# Side-chain replacements in a minibinder against a DUF306 protein

The target is a DUF306 domain-containing protein from the Bacteroidota/Chlorobiota group, possibly one domain of a longer chain.

Target sequence: MSSEAMVPDASLGETYWKLVELNGKPLKQLPFRQQEAHMILKKADGRVQGSGGCNRFFGRYETRPGNRIHFSGLGSTMMACPGLAEESAFFKVLETADTYTIRGESLQLHKARMAALAKFEAVYLK

The site lies almost entirely in loops. Facing it is a minibinder of 64 residues and four helices.

Starting binder sequence: SKKKLIRFFKKLFRVYKTGEFEKALEEFKKEYGLSDEDIEMVRQFVKFLKENGSESDIDRYFNR

Two target stretches form most of the site: Lys28 to Gln34, which includes the hydrophobic Leu30, Pro31 and Phe32, and Met79 to Pro82. All structures and outcomes here are computed predictions, not measurements. Each trial modifies the best binder so far, called the reference, and is compared with it.

## Trial 1: Phe8→Tyr

Phe8→Tyr, in helix 1, leaves the prediction about the same. Neither ring makes steady contact with the target, so the added hydroxyl has no evident partner there. Phe8 stays.

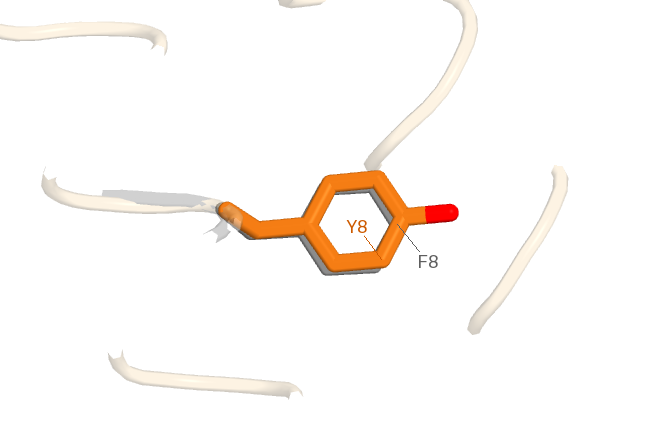
Phe8→Tyr, with the old side chain gray and the new one orange; target residues, blue in close-ups, are too distant to appear here. The close-ups each come from a single predicted structure, whose polar contacts are dashed; the text follows the consensus of the predictions, so the two can differ.

## Trial 2: Phe45→Tyr

Phe45→Tyr, in helix 3, is predicted to boost binding. Both rings rest against target Ala80, Cys81 and Pro82. Elsewhere, binder Leu5 reaches target Phe32, while binder Tyr61 gains contact with target Met79 and loses a hydrogen bond to the target's Phe32 backbone. The new hydroxyl shows no hydrogen bond to the target, so the benefit may come from a subtle change in fit. This design becomes the reference.

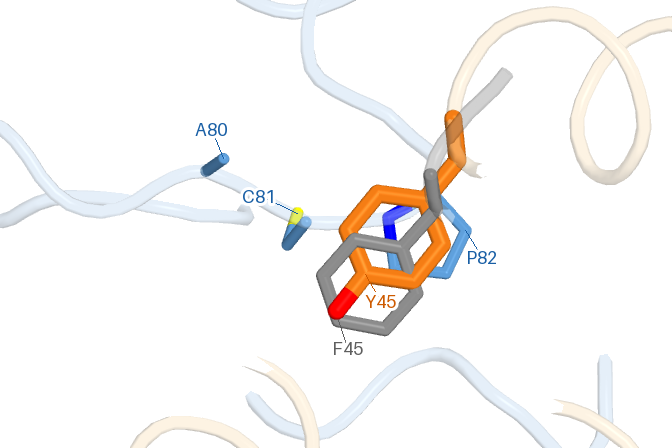
Phe45→Tyr beside target Ala80, Cys81 and Pro82.

## Trial 3: Phe62→Tyr

For Phe62→Tyr, in helix 4, the predicted effect is strongly negative. Tyrosine still touches target Phe32 and adds a hydrogen bond to its backbone, but gives up target Gln34. Binder Leu5 loses target Pro31, while binder Arg64 picks up target Gln35. Accommodating the hydroxyl may cost more in packing than the hydrogen bond returns. Phe62 is kept.

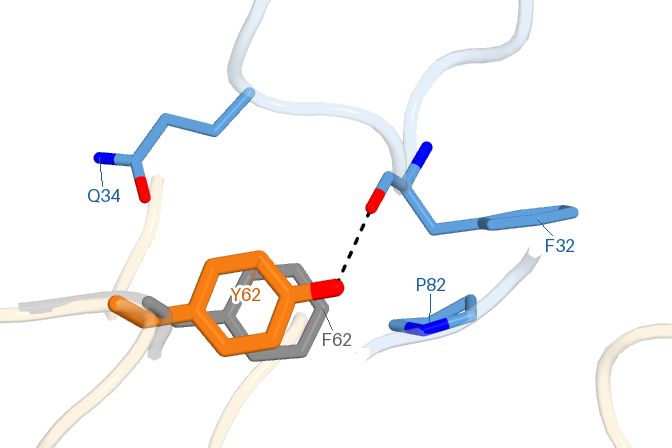
Phe62→Tyr with target Phe32, Gln34 and Pro82.

## Trial 4: Phe48→Leu and Asn52→Lys

Together, Phe48→Leu and Asn52→Lys in helix 3 come out ahead in the prediction. Phe48 touches target Ala80 and Leu84, whereas the smaller leucine reaches only Ala80. Position 52 has no steady contact in either form, and binder Tyr61 recovers its hydrogen bond to target Phe32. Less bulk might improve the fit, or lysine might favor the helix, but their effects cannot be separated. Both are carried forward.

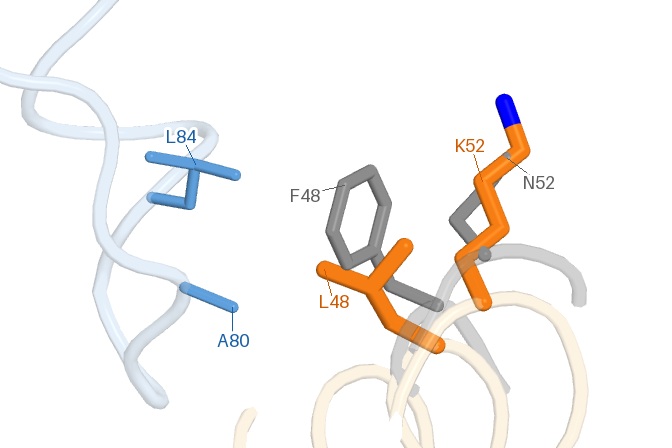
Phe48→Leu and Asn52→Lys, with target Ala80 and Leu84.

## Trial 5: Tyr45→Ala, Leu49→Asn and Arg60→Lys

With Tyr45→Ala, Leu49→Asn and Arg60→Lys, the design is far less likely to bind, by the model. In the reference, Tyr45 covers target Ala80 to Pro82, Leu49 grazes Ala80, and Arg60 in helix 4 has no steady partner. The variant cannot be placed reliably on the target. Loss of hydrophobic surface from helix 3 is a plausible cause, though no single replacement can be blamed. None is kept.

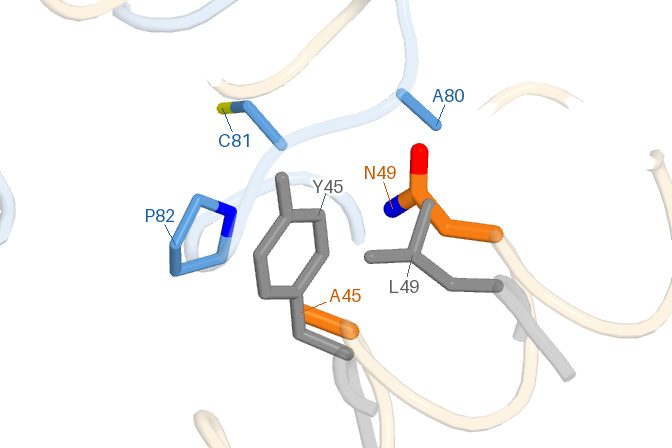
Tyr45→Ala and Leu49→Asn near target Ala80, Cys81 and Pro82.

## Trial 6: Glu37→Asp

Glu37→Asp, in helix 3, is roughly neutral in the prediction. Glutamate forms a salt bridge with target Lys25, while the shorter aspartate holds no steady contact. That bridge seems to contribute little here, as is common for ion pairs exposed to water. Glu37 remains.

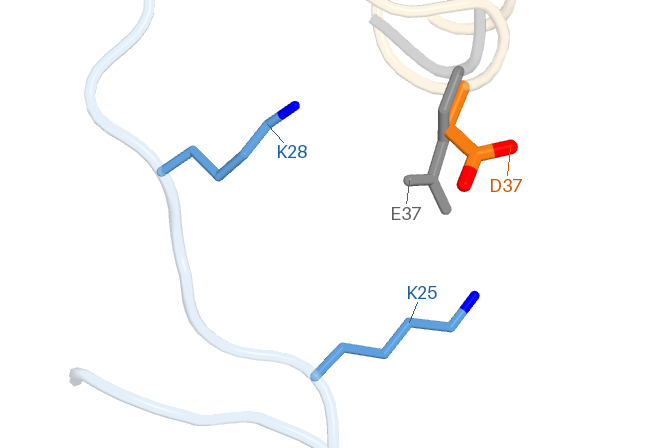
Glu37→Asp with target Lys25 and Lys28.

## Trial 7: Asp38→Ser

Asp38→Ser, also in helix 3, is expected to hurt. Aspartate forms a salt bridge with target Lys28 and lies against target Leu30, whereas serine only brushes target Leu30 and Phe32. Removing a charged partner from Lys28 probably contributes to the loss. The reference is unchanged.

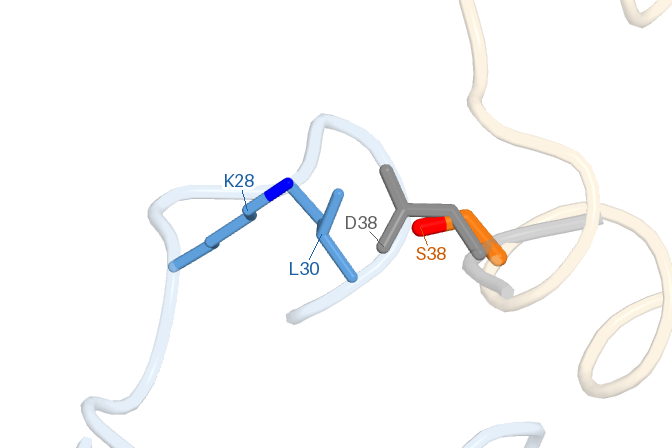
Asp38→Ser beside target Lys28 and Leu30.

## Trial 8: Phe9→Met

Phe9→Met, in helix 1, makes little difference to predicted binding. Methionine keeps the contact with target Phe32 but not with target Pro82. Among other shifts, binder Phe62 now meets Pro82 and binder Phe28 meets Phe32, so neighboring rings may compensate. Phe9 is retained.

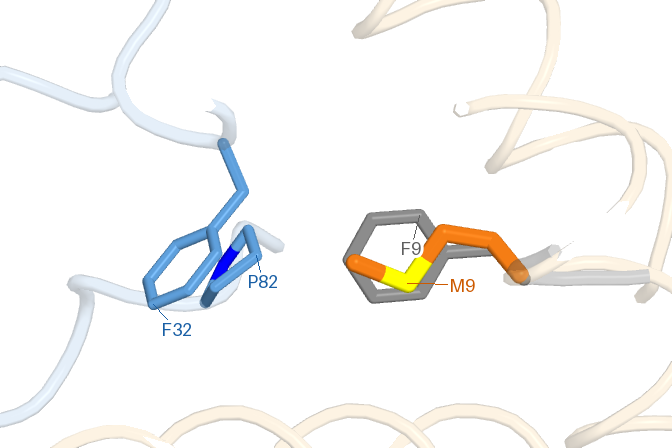
Phe9→Met with target Phe32 and Pro82.

## Trial 9: Ser35→Asp, Asp38→Ser and Arg60→Lys

The predicted effect of combining Ser35→Asp, Asp38→Ser and Arg60→Lys is positive. At position 35, in the loop before helix 3, a hydrogen bond to target Lys28 becomes a salt bridge. Position 38 loses its bridge to that lysine, but binder Glu37 gains one. Binder Lys60 only skims target Met79.

Since Asp38→Ser alone is unfavorable, its cost appears to be offset, perhaps because Lys28 now has other acidic partners. All three replacements enter the reference.

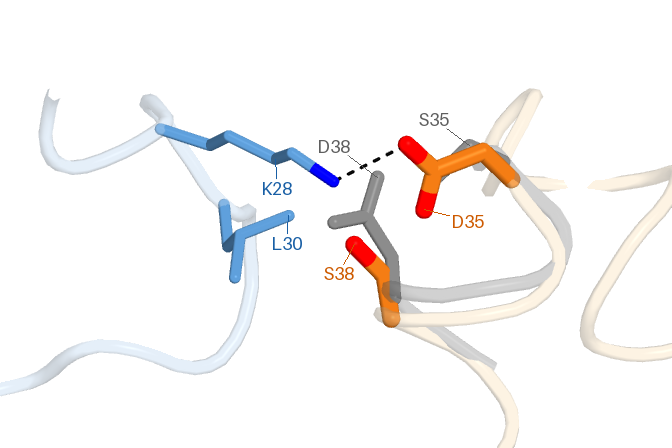
Ser35→Asp and Asp38→Ser near target Lys28 and Leu30.

## Trial 10: Tyr45→Met

Tyr45→Met is predicted to diminish binding sharply. Methionine reaches target Cys81 and Pro82 but not Ala80, and binder Leu5 loses target Phe32. A flexible chain apparently cannot cover this loop as a broad, rigid ring does. Tyr45 stays.

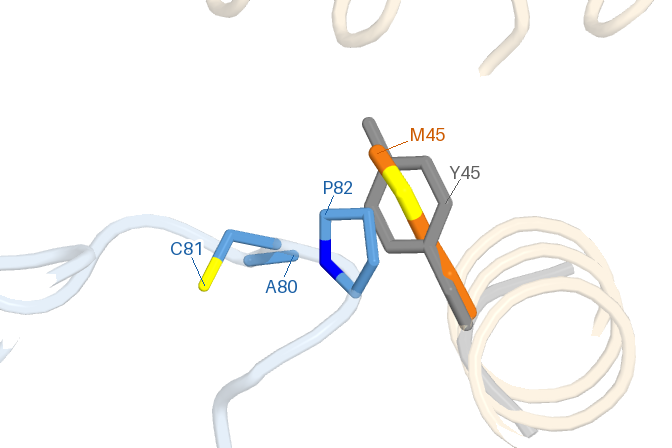
Tyr45→Met against target Ala80, Cys81 and Pro82.

## Trial 11: Ser38→Ala

Ser38→Ala comes out about level with the reference. Alanine settles against target Leu30, where serine makes only glancing contact. With target Lys28 paired elsewhere, either small side chain seems adequate. Ser38 remains.

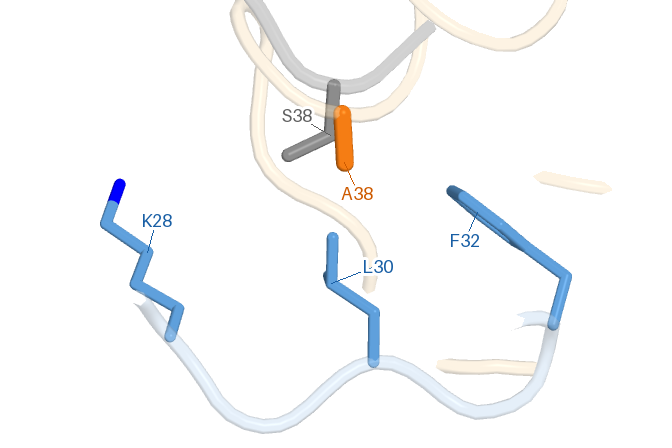
Ser38→Ala with target Lys28, Leu30 and Phe32.

## Trial 12: Leu5→Met and Leu34→Phe

Leu5→Met and Leu34→Phe together fall behind in the prediction. In helix 1, Met5 touches target Pro31 and Phe32 just as leucine does. In the binder's loop, position 34 extends its reach from target Pro31 to Leu30 and Phe32 as well. These broader contacts do not explain the loss, and neither replacement is kept.

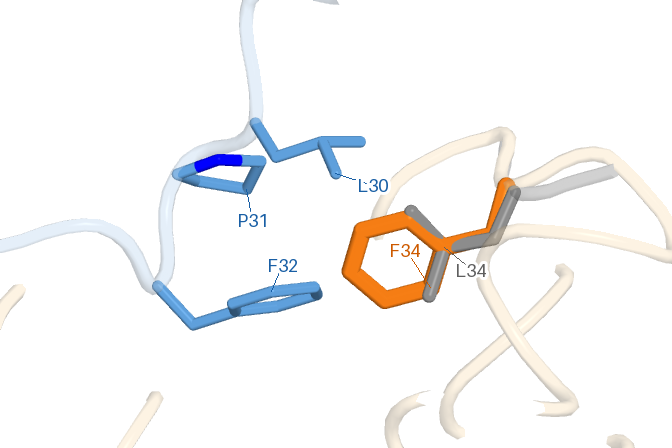
Leu34→Phe beside target Leu30, Pro31 and Phe32.

## Trial 13: Phe9→Leu, Tyr45→Leu and Tyr61→Arg

Phe9→Leu, Tyr45→Leu and Tyr61→Arg are together expected to hurt greatly. All three original rings touch target Pro82, and Tyr61, in helix 4, also hydrogen-bonds to the target backbone at Phe32 and Gln34. No dependable arrangement emerges for the variant. Dismantling the aromatic cluster around the proline is a likely cause, though each replacement's share is unknown. The reference stands.

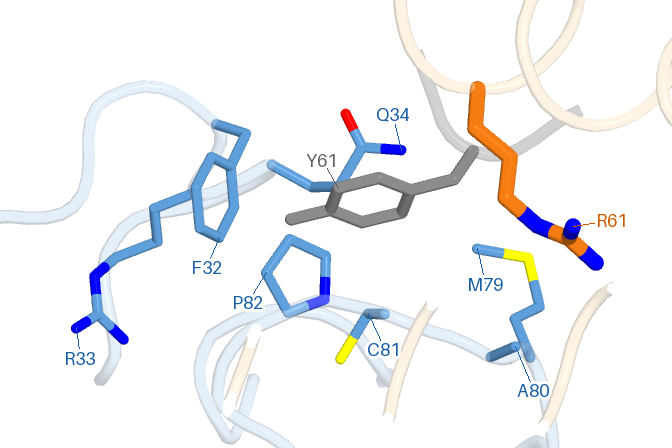
Tyr61→Arg with target Phe32 to Gln34 and Met79 to Pro82.

## Trial 14: Leu49→Asn

Leu49→Asn alone has a large negative predicted effect. Both side chains only graze target Ala80, and binder Leu5 loses target Pro31, which hardly explains so large a drop. Leucine may support the binder's own fold, a role that polar asparagine fills poorly. This replacement could also have contributed to the loss in trial 5. Leu49 is retained.

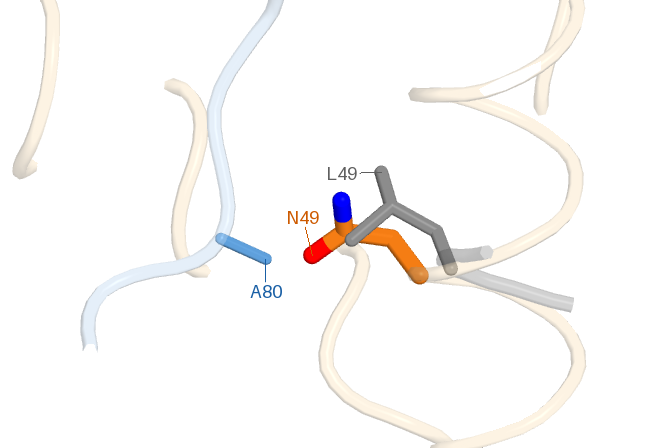
Leu49→Asn near target Ala80.

## Trial 15: Phe9→Leu and Met41→Asp

By the model, Phe9→Leu with Met41→Asp makes binding much less likely. In the reference, both positions touch target Phe32, and Met41, in helix 3, also meets target Leu30. The variant's placement is too uncertain to assign contacts. Burying a carboxylate against these nonpolar residues would be costly, but Phe9→Leu may matter too. Both are dropped.

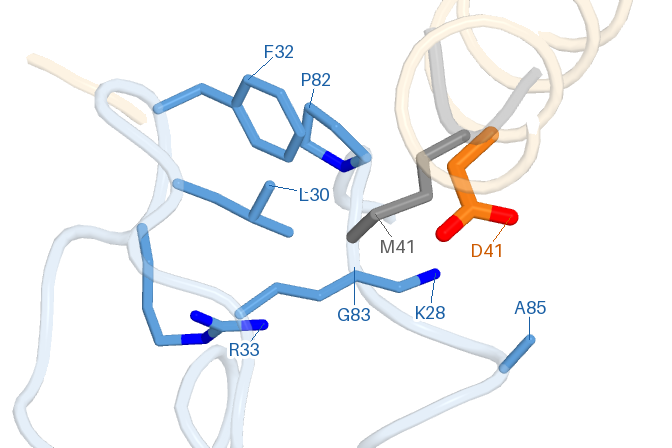
Met41→Asp amid target residues including Leu30, Phe32 and Pro82.

## Trial 16: Asp35→Gln and Glu37→Asn

The design with Asp35→Gln and Glu37→Asn comes out far behind in the prediction. Both salt bridges to target Lys28 become hydrogen bonds, and the bridge to target Lys25 disappears. Given the neutral outcome of trial 6, the lost charge pairing at Lys28 is the likelier cause. Both acids stay.

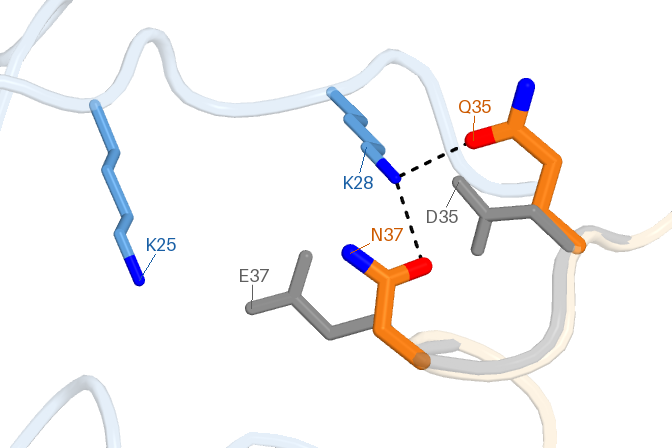
Asp35→Gln and Glu37→Asn with target Lys25 and Lys28.

## The final design and what the target wants

The best design is the one from trial 9, carrying Ser35→Asp, Asp38→Ser, Phe45→Tyr, Phe48→Leu, Asn52→Lys and Arg60→Lys. It comes out far ahead of the start in the prediction, with a confidently modelled interface.

Final binder sequence: SKKKLIRFFKKLFRVYKTGEFEKALEEFKKEYGLDDESIEMVRQYVKLLKEKGSESDIDKYFNR

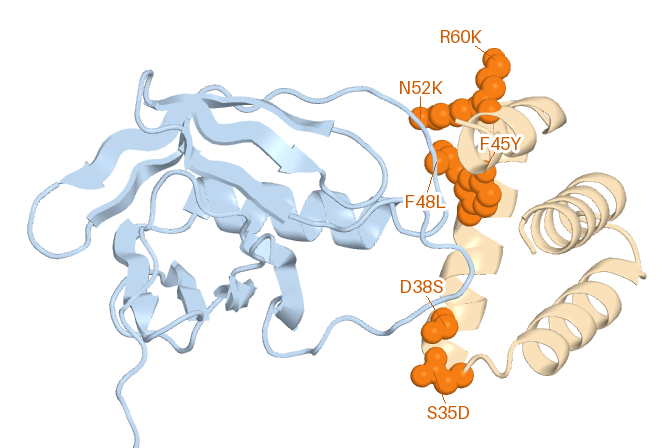
The final complex, with the target pale blue, the binder pale orange and side chains that differ from the start as orange spheres.

The predictions favor a hydrophobic surface against target Leu30, Pro31 and Phe32, supplied here by binder Leu5, Phe9, Tyr32, Leu34, Met41, Val42 and Phe62, with methionine tolerated at position 9. Over target Ala80 to Pro82, they favor an aromatic ring at binder position 45, preferably tyrosine. Binder Tyr61 spans both target loops and Arg64 hydrogen-bonds to the backbone of target Cys54, although neither is tested alone. Target Lys28 appears to want acidic partners, and with these at binder positions 35 and 37, position 38 can be small and neutral.

The predictions disfavor tyrosine at binder position 62, methionine at 45, asparagine in place of Leu49, and neutral amides at both 35 and 37. Combinations that remove several interface rings, put a charge at 41, or pair Met5 with Phe34 also fall behind. An added contact or hydrogen bond does not by itself mean better predicted binding.